# A nanobody at the surface of MAK31

The target was MAK31, a subunit of the N-terminal acetyltransferase C complex from Kluyveromyces: MNNLSSVKLHDLLGQALYVTLSETRSLTGKLIAIDCKANLLLDEVVENNEGHVRRMGLVSVPFAAVSSVKIKKELVSQIQAMKASIHSQYG

The starting nanobody was: QVQLAESGGGLVQPGGSLRLSCSASGGTGYFAYMGWYRQAPGKQRELVASILDAGGIITNYADSVKGRFTISRDNVEKRVYLEMNNLKPEDTAVYYCNAKDLTRNYWGQGTQVTVSS

Structure prediction before any mutation:
Amino acid sequence: MNNLSSVKLHDLLGQALYVTLSETRSLTGKLIAIDCKANLLLDEVVENNEGHVRRMGLVSVPFAAVSSVKIKKELVSQIQAMKASIHSQYG
Amino acid sequence: QVQLAESGGGLVQPGGSLRLSCSASGGTGYFAYMGWYRQAPGKQRELVASILDAGGIITNYADSVKGRFTISRDNVEKRVYLEMNNLKPEDTAVYYCNAKDLTRNYWGQGTQVTVSS
């Protein structure tokens, strides 16, 4: 079973994220940067707001406004395996 | 399950100092974001200070507290601190600890800070 506690926010750079902002508003997009004001810069964003779907392109989301970040379970496993391999190569 | 517990609140005179502490217990332990919010009677809860682990550490402060308040964290003990100096009556509020991992958002119960002569 995948353990998200080992996944750090910067491990998600380049990955497709499902980001919830509220019970009725969510975004999907690719995390391309985290800026110096703690904003997530998401590209290829699709917003779902109360069931209404909208393409928004590039969006900056303050992390304080984020309720949750989700990724596919198989991606969690891939990130965990990559981090273990990197430590082994340098350890 | 994660539980947040605040401490360090109290009554202090204007110009005084307090140090708030928030400890997190339970859960699997990584919090990308930790912060302090405050709410005065009849007002909306507002961000006071936050600290984000994004590979480097990013801190943010409300304009009203810059230069007076300092946020810090201890990831080993899963604690976040707020050093509050040169306190003013307008800093009077209930202060809430907030922590976020990637999937959940946690709040403490709050600690009262009262700045009055």

The site brought together the target's N-terminal stretch from Leu4 to Leu12, a segment from Ile34 to Ala38, and another from Phe63 to Val69. Both chains are numbered sequentially, without an antibody numbering scheme. All structures and changes in binding were computed, not measured. Every swap was in the nanobody, and each variant was built on and compared with the template, meaning the best design up to that point.

## CDR2 and the loops beside it

The first variant was L52F+K100F. In CDR2, Leu52 lay against target Leu9, Ala38 and Phe63. In CDR3, Lys100 touched Phe63 and hydrogen-bonded to the target backbone at Phe63, Ala64 and Val66. The predicted outcome was a loss of affinity, and no reliable bound arrangement emerged. Phenylalanine cannot supply lysine's side-chain hydrogen bonds and may also have crowded position 52.

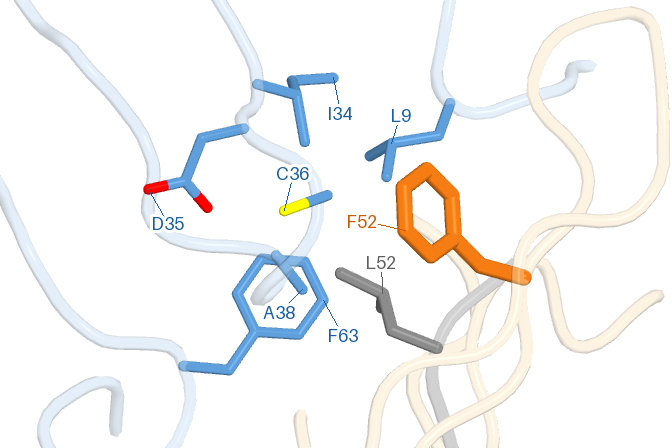
L52F beside target Leu9, Ala38 and Phe63, with the old side chain gray, the new one orange and target residues blue. Here and below, any dashes link polar atoms that lie close in one sampled model; only those that persist from model to model count as bonds in the text.

T28N+G55S changed Thr28 in CDR1, which rested on target Ser5, and Gly55, whose backbone hydrogen-bonded to target His10. With these swaps applied, predicted binding was reduced. The nanobody's placement became uncertain. Glycine can adopt backbone angles that other residues resist, so losing it may have disturbed CDR2.

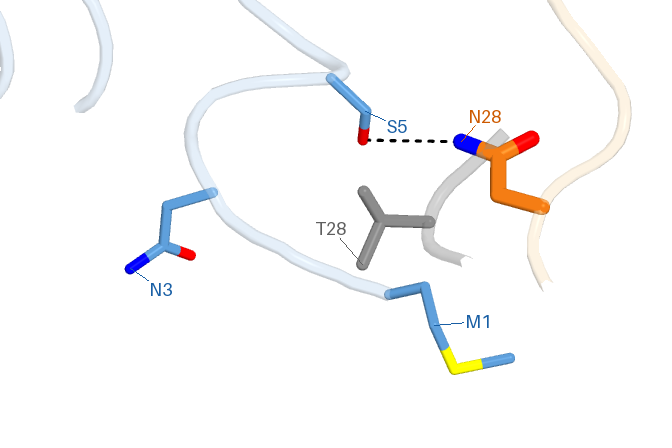
T28N near target Met1, Asn3 and Ser5.

L52I+D53E altered Leu52, on target Leu9, Ala38 and Phe63, and Asp53, which only grazed Leu9. Introducing the pair brought a decline in predicted binding. There was no dependable model of the complex to inspect, but both swaps preserved chemical character, suggesting that shape mattered here.

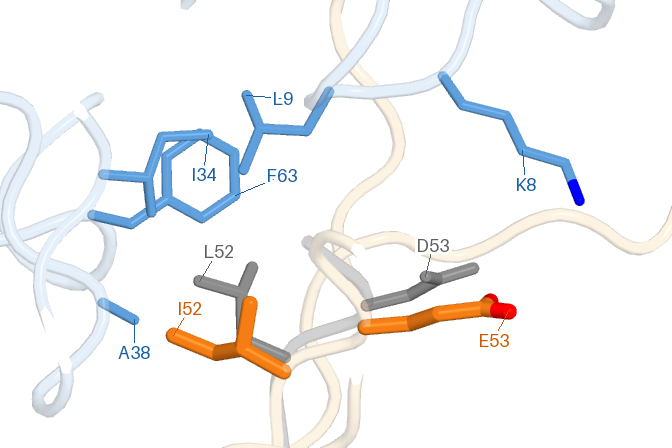
L52I+D53E among target Lys8, Leu9, Ile34, Ala38 and Phe63.

## In and around CDR3 and CDR1

D101S replaced a CDR3 aspartate that made no consistent contact with the target. Predicted binding under this swap was greatly improved, and the variant became the template. Ser101 made no lasting contact either, but the binder's Tyr30 gained a hydrogen bond to the backbone of target Leu9, and its Ala32 settled against Phe63. The benefit was probably indirect, with the loss of a charge perhaps letting the loops seat differently.

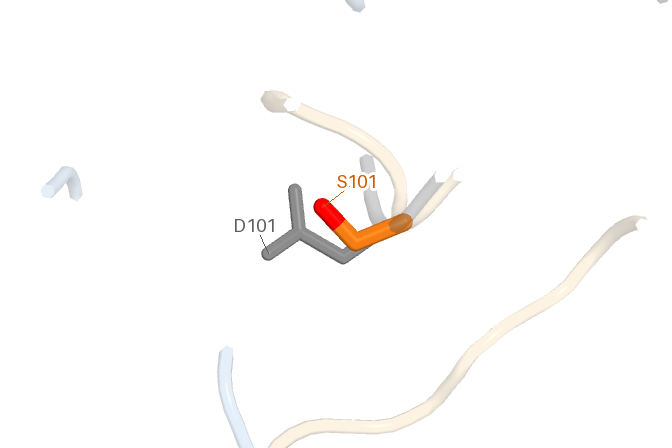
D101S, with no target residue near enough to draw.

L52I+T103V again changed Leu52, over target Leu9, Ala38 and Phe63, this time with Thr103, which brushed target Leu4, Ser67, Ser68 and Val69. The variant was predicted to associate much less readily than the template, and its position could not be modelled with confidence. Isoleucine branches closer to the backbone than leucine and may have fitted poorly, though it was never tried alone.

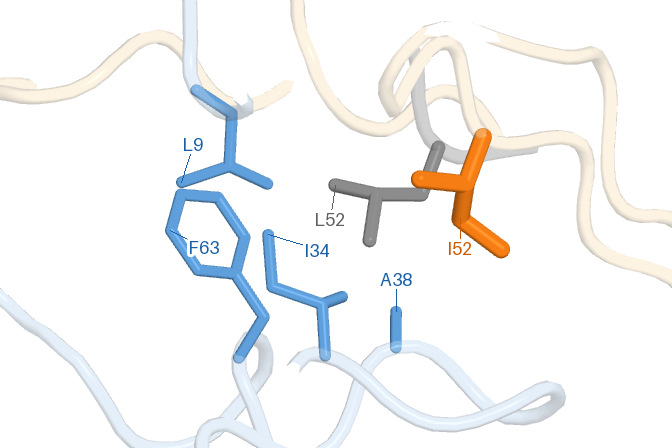
L52I facing target Leu9, Ile34, Ala38 and Phe63.

Y33F+N105S removed the hydroxyl from Tyr33, which lay on target Phe63 and Ala64, and shortened Asn105, which had no regular partner on the target. The predicted outcome was a gain of affinity, so both swaps were carried forward. Phe33 kept the same partners, Ser105 stayed clear, and the binder's Lys100 lost its hydrogen bond to the Phe63 backbone. A plain ring may suit this nonpolar patch, but either swap could have been responsible.

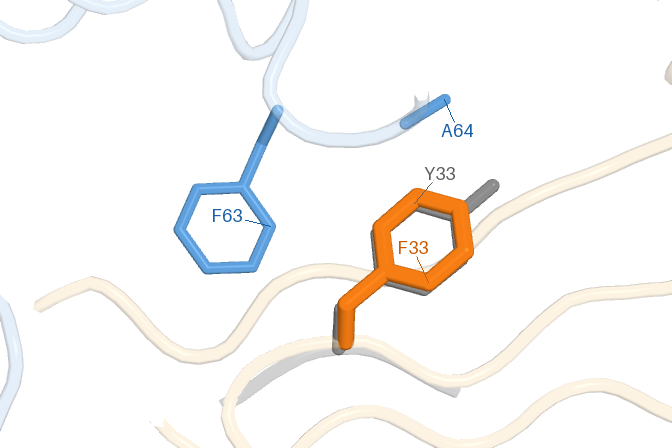
Y33F against target Phe63 and Ala64.

F31L+I57P changed residues in CDR1 and CDR2 that had no stable hold on the target. With the pair applied, predicted binding was enhanced, and this became the template. Neither new residue engaged the target, so the contacts did not explain the gain. Proline might have stiffened CDR2 in a useful shape.

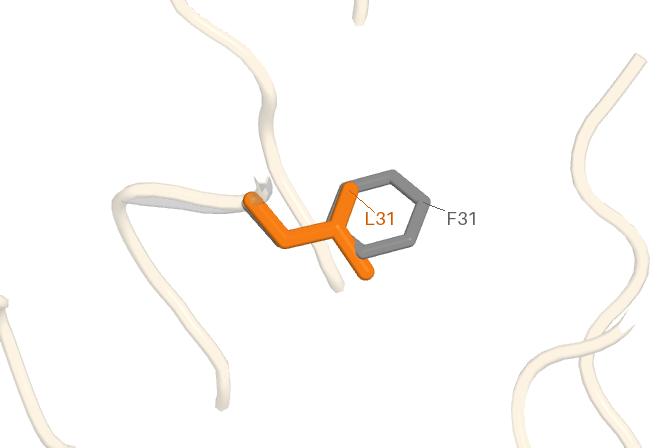
F31L, with no target residue within drawing distance.

## The Lys8 to His10 stretch and its surroundings

A32S+D53E changed Ala32, which sat on target Phe63, and Asp53, which now skimmed Lys8, Leu9 and His10. Introducing them gave a steep decline in predicted binding. Both new residues merely grazed Leu9. The binder's Tyr30 lost its bond to Leu9, and framework Asn60 lost the packing and backbone hydrogen bond it had by then formed with target Lys37. Such scattered losses suggested that the whole nanobody had shifted.

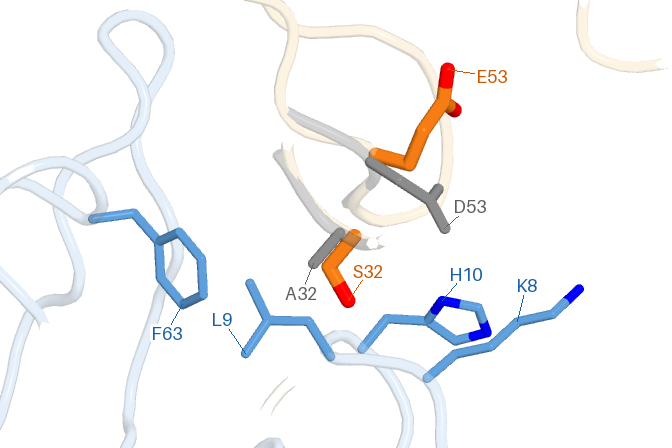
A32S+D53E near target Lys8, Leu9, His10 and Phe63.

I58S+T103W shrank Ile58, which contacted target Cys36 and Ala38, and enlarged Thr103, at the edge of target Leu4 and Ser67 to Val69. Predicted binding was severely impaired. Ser58 hydrogen-bonded to the Cys36 backbone but left Ala38, while Trp103 lay on Leu4 and Val69. The binder's Tyr30 and Leu102 added contacts, yet its Asn60 lost the bond to Lys37. The additions apparently could not offset a looser grip around Ala38.

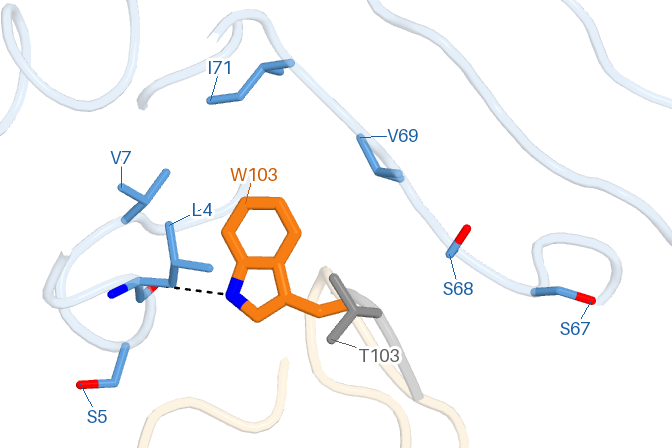
T103W near target Leu4, Ser67, Ser68 and Val69.

L52Y+D53Q replaced Leu52, on target Leu9, Ala38 and Phe63, and Asp53, lightly touching Lys8 to His10. This variant was expected to associate far less readily than the template. No trustworthy complex was obtained. As with phenylalanine, a ring at position 52 may have been too bulky, although Gln53 could also have contributed.

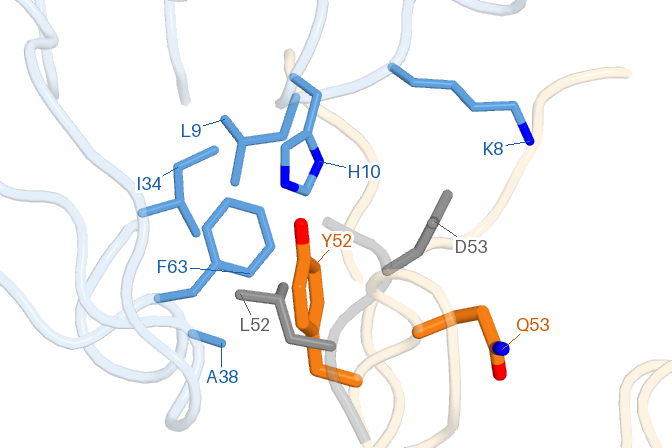
L52Y+D53Q among target Lys8, Leu9, His10, Ala38 and Phe63.

Y30L+G55N changed two hydrogen-bonding residues. Tyr30 lay along target Lys8 and bonded to the Leu9 backbone, while Gly55 bonded to His10. The predicted outcome was a large loss of affinity. Leu30 touched Ser6 and Lys8 and formed a backbone-to-backbone bond with Ser5, but Asn55 only brushed His10. The binder's Ala32 left Phe63, though its Leu102 and Thr103 picked up contacts. Losing both original bonds probably unseated this edge.

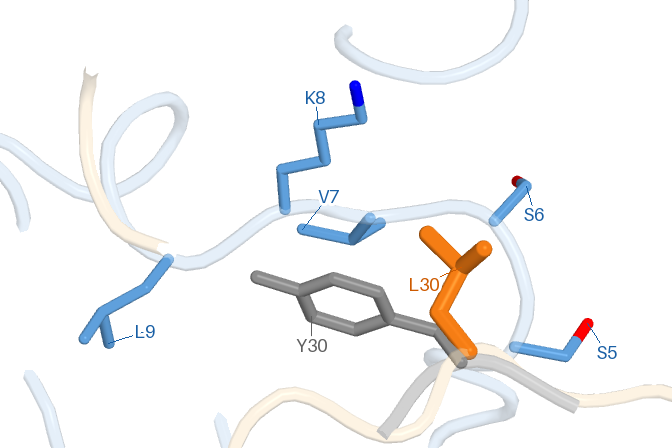
Y30L alongside target Ser5 to Leu9.

D53Y changed only Asp53, with its faint contacts to target Lys8, Leu9 and His10. With this swap applied, predicted binding was reduced. Tyr53 just grazed Leu9, although the binder's Tyr30 and Ala54 now packed against that residue. Aspartate's short, charged side chain may have shaped CDR2 or complemented target Lys8, which would also fit the results with the longer glutamate and glutamine.

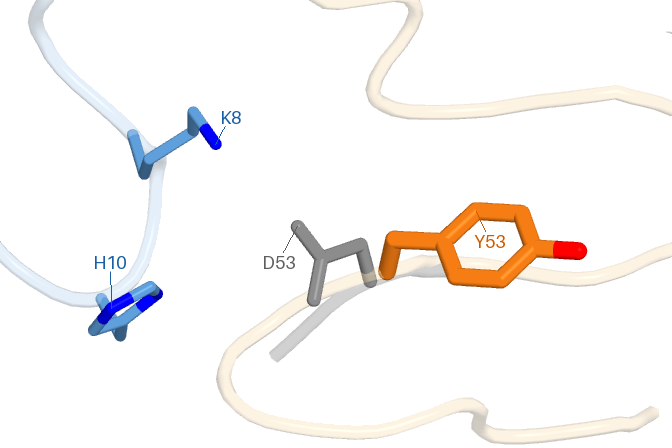
D53Y near target Lys8 and His10.

## The nonpolar surface around Leu9

L102R replaced Leu102, which nestled against target Leu4, Val7 and Leu9 and paired its backbone with that of Val69. Introducing arginine caused a sharp decline in predicted binding, and no convincing bound position was found. A long, charged side chain was probably costly to bury among these hydrophobic residues.

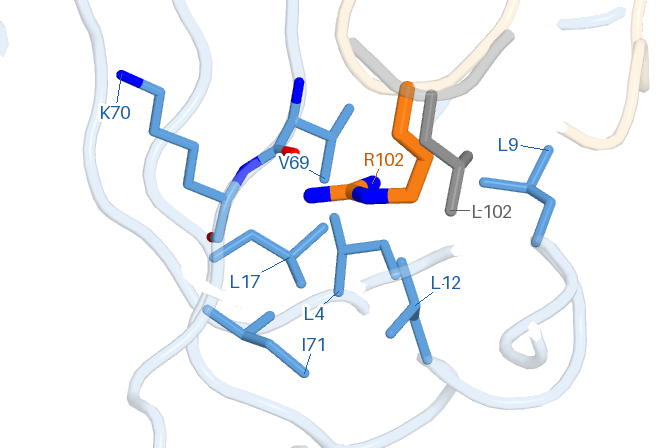
L102R laid onto the template's pose, near target Leu4, Leu9, Leu12 and Val69.

L102N gave the same leucine, held by target Leu4, Val7, Leu9 and Val69, a neutral replacement of similar size. Predicted binding was again strongly impaired, with the complex left uncertain. Since asparagine is neither long nor charged, polarity itself was the likely problem.

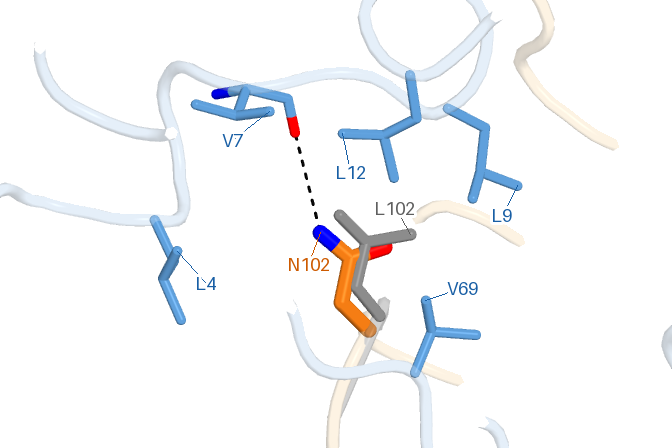
L102N among target Leu4, Val7, Leu9, Leu12 and Val69.

A32F enlarged Ala32, whose partner was target Phe63. The variant was predicted to associate much less readily than the template. Phe32 reached Val7, Lys8, Leu9 and Phe63, but the binder's Tyr30 lost its bond to Leu9, and its Leu102 gave up Val7 and Leu9 while gaining packing on Val69. The ring seemed to make its contacts by displacing more valuable ones.

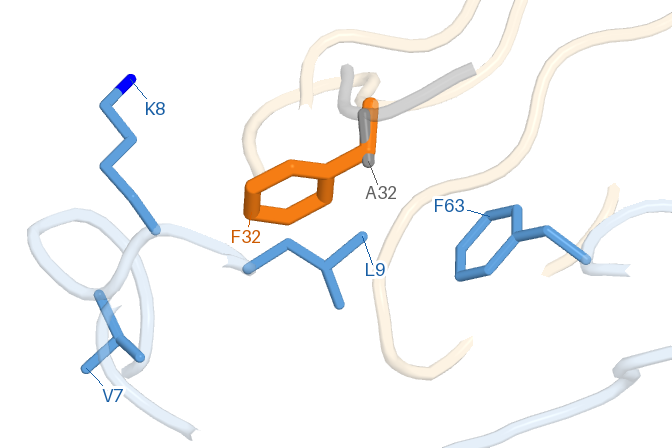
A32F beside target Val7, Lys8, Leu9 and Phe63.

## From the Ile34 strand to the Leu4 edge

L52V+T103I shortened Leu52, which spanned target Leu9, Ala38 and Phe63, and changed Thr103, loosely beside Leu4 and Ser67 to Val69. The predicted outcome was a loss of affinity. Val52 retained only Ala38, and Ile103 rested on Leu4. The binder's Ile58 and Leu102 gained target Lys37 and Leu12, respectively. Valine was probably too short to bridge the surfaces that leucine had joined.

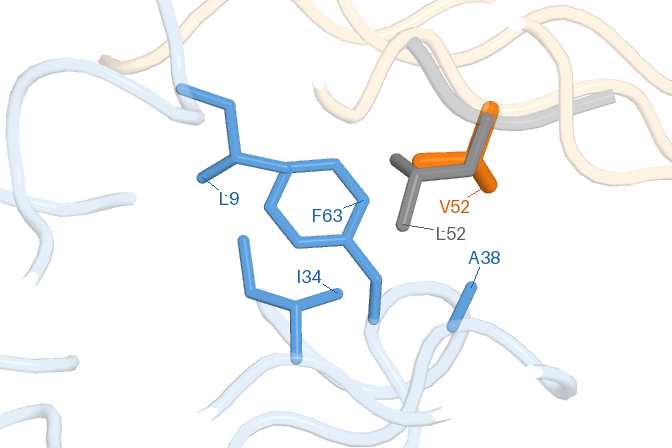
L52V facing target Leu9, Ile34, Ala38 and Phe63.

A54Q+I58R altered Ala54, on target Ile34, and Ile58, on Cys36 and Ala38. With both applied, predicted binding was greatly reduced. Gln54 kept Ile34 and added a hydrogen bond to its backbone, but Arg58 held only Cys36, and the binder's Asn60 lost its bond to Lys37. Serine at position 58 had come with the same losses, hinting that a nonpolar side chain supported this corner.

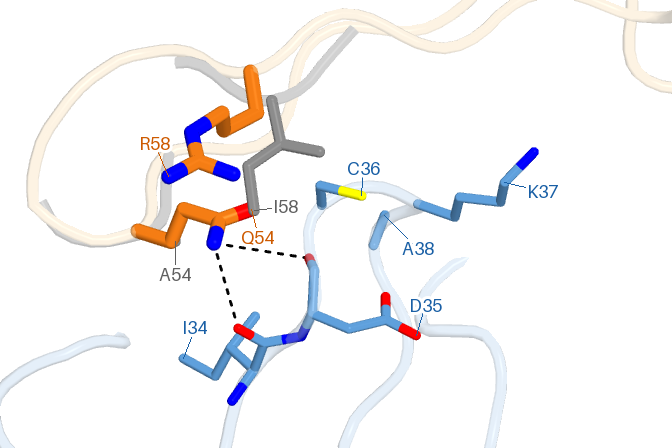
A54Q+I58R along target Ile34 to Ala38.

K100L+L102E changed two CDR3 residues. Lys100 lay on target Phe63 and Ala64 and bonded to the backbone of Ala64 and Val66, while Leu102 contacted Leu4, Val7, Leu9 and Val69. Introducing the pair produced a large decline in predicted binding and no credible placement. It removed a hydrogen-bond donor and put a charge at a hydrophobic spot, either of which might have sufficed.

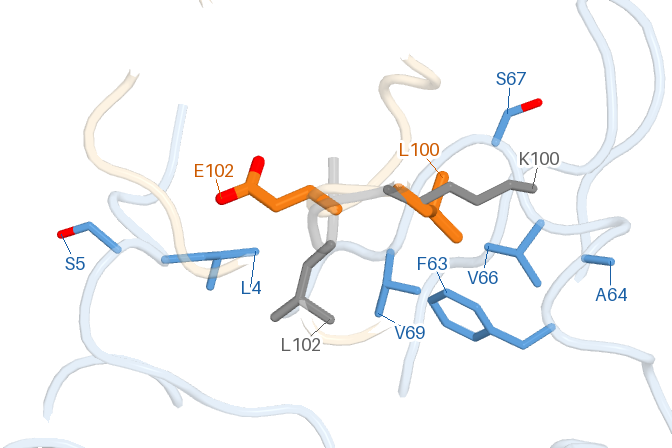
K100L+L102E laid onto the template's pose, near target Leu4, Phe63, Ala64, Val66 and Val69.

A54G+T103F stripped the methyl group from Ala54, on target Ile34, and enlarged Thr103, which skirted Leu4 and Ser67 to Val69. Predicted binding under these swaps was impaired. Gly54 only grazed His10 and Ile34, while Phe103 lay against Leu4. As in the other variants that reached Leu4 with a larger residue there, the added contact apparently did not make up for what was lost.

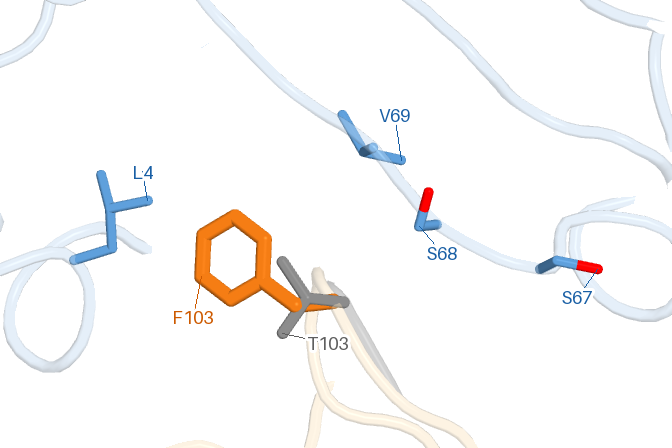
T103F near target Leu4, Ser67, Ser68 and Val69.

## The interface as a whole

The best design carried F31L+Y33F+I57P+D101S+N105S. It was predicted to bind far better than the starting nanobody, with a confidently modelled interface: QVQLAESGGGLVQPGGSLRLSCSASGGTGYLAFMGWYRQAPGKQRELVASILDAGGPITNYADSVKGRFTISRDNVEKRVYLEMNNLKPEDTAVYYCNAKSLTRSYWGQGTQVTVSS

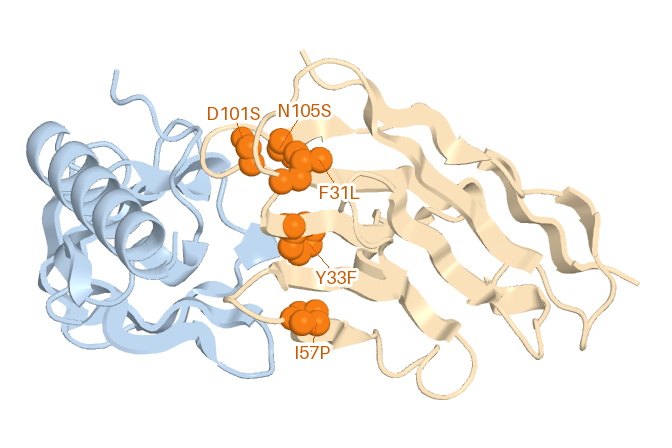
The final complex, with the target pale blue, the binder pale orange and side chains that differ from the start as orange spheres.

The predictions favored a leucine at binder position 102, against target Leu4, Val7 and Leu9, with its backbone paired to Val69. A second leucine at 52 bridged Leu9, Ala38 and Phe63. Target Phe63 was also covered by a small residue at 32, a ring at 33, and Lys100, which donated hydrogen bonds to the Ala64 and Val66 backbone. At the edges, the binder's Tyr30, Gly55 and Asn60 bonded to target Leu9, His10 and Lys37, while its nonpolar Ala54 and Ile58 covered Ile34, Cys36 and Ala38.

Single swaps favored serine over aspartate at 101, and argued against polar residues at 102 and bulky rings at 32 or 53. Paired swaps argued, less conclusively, against reshaping Leu52, replacing Gly55 or Lys100, making 58 polar or enlarging 103. Overall, the predictions favored preserving this close fit and adjusting the residues just outside it over adding bulk to reach more of the target.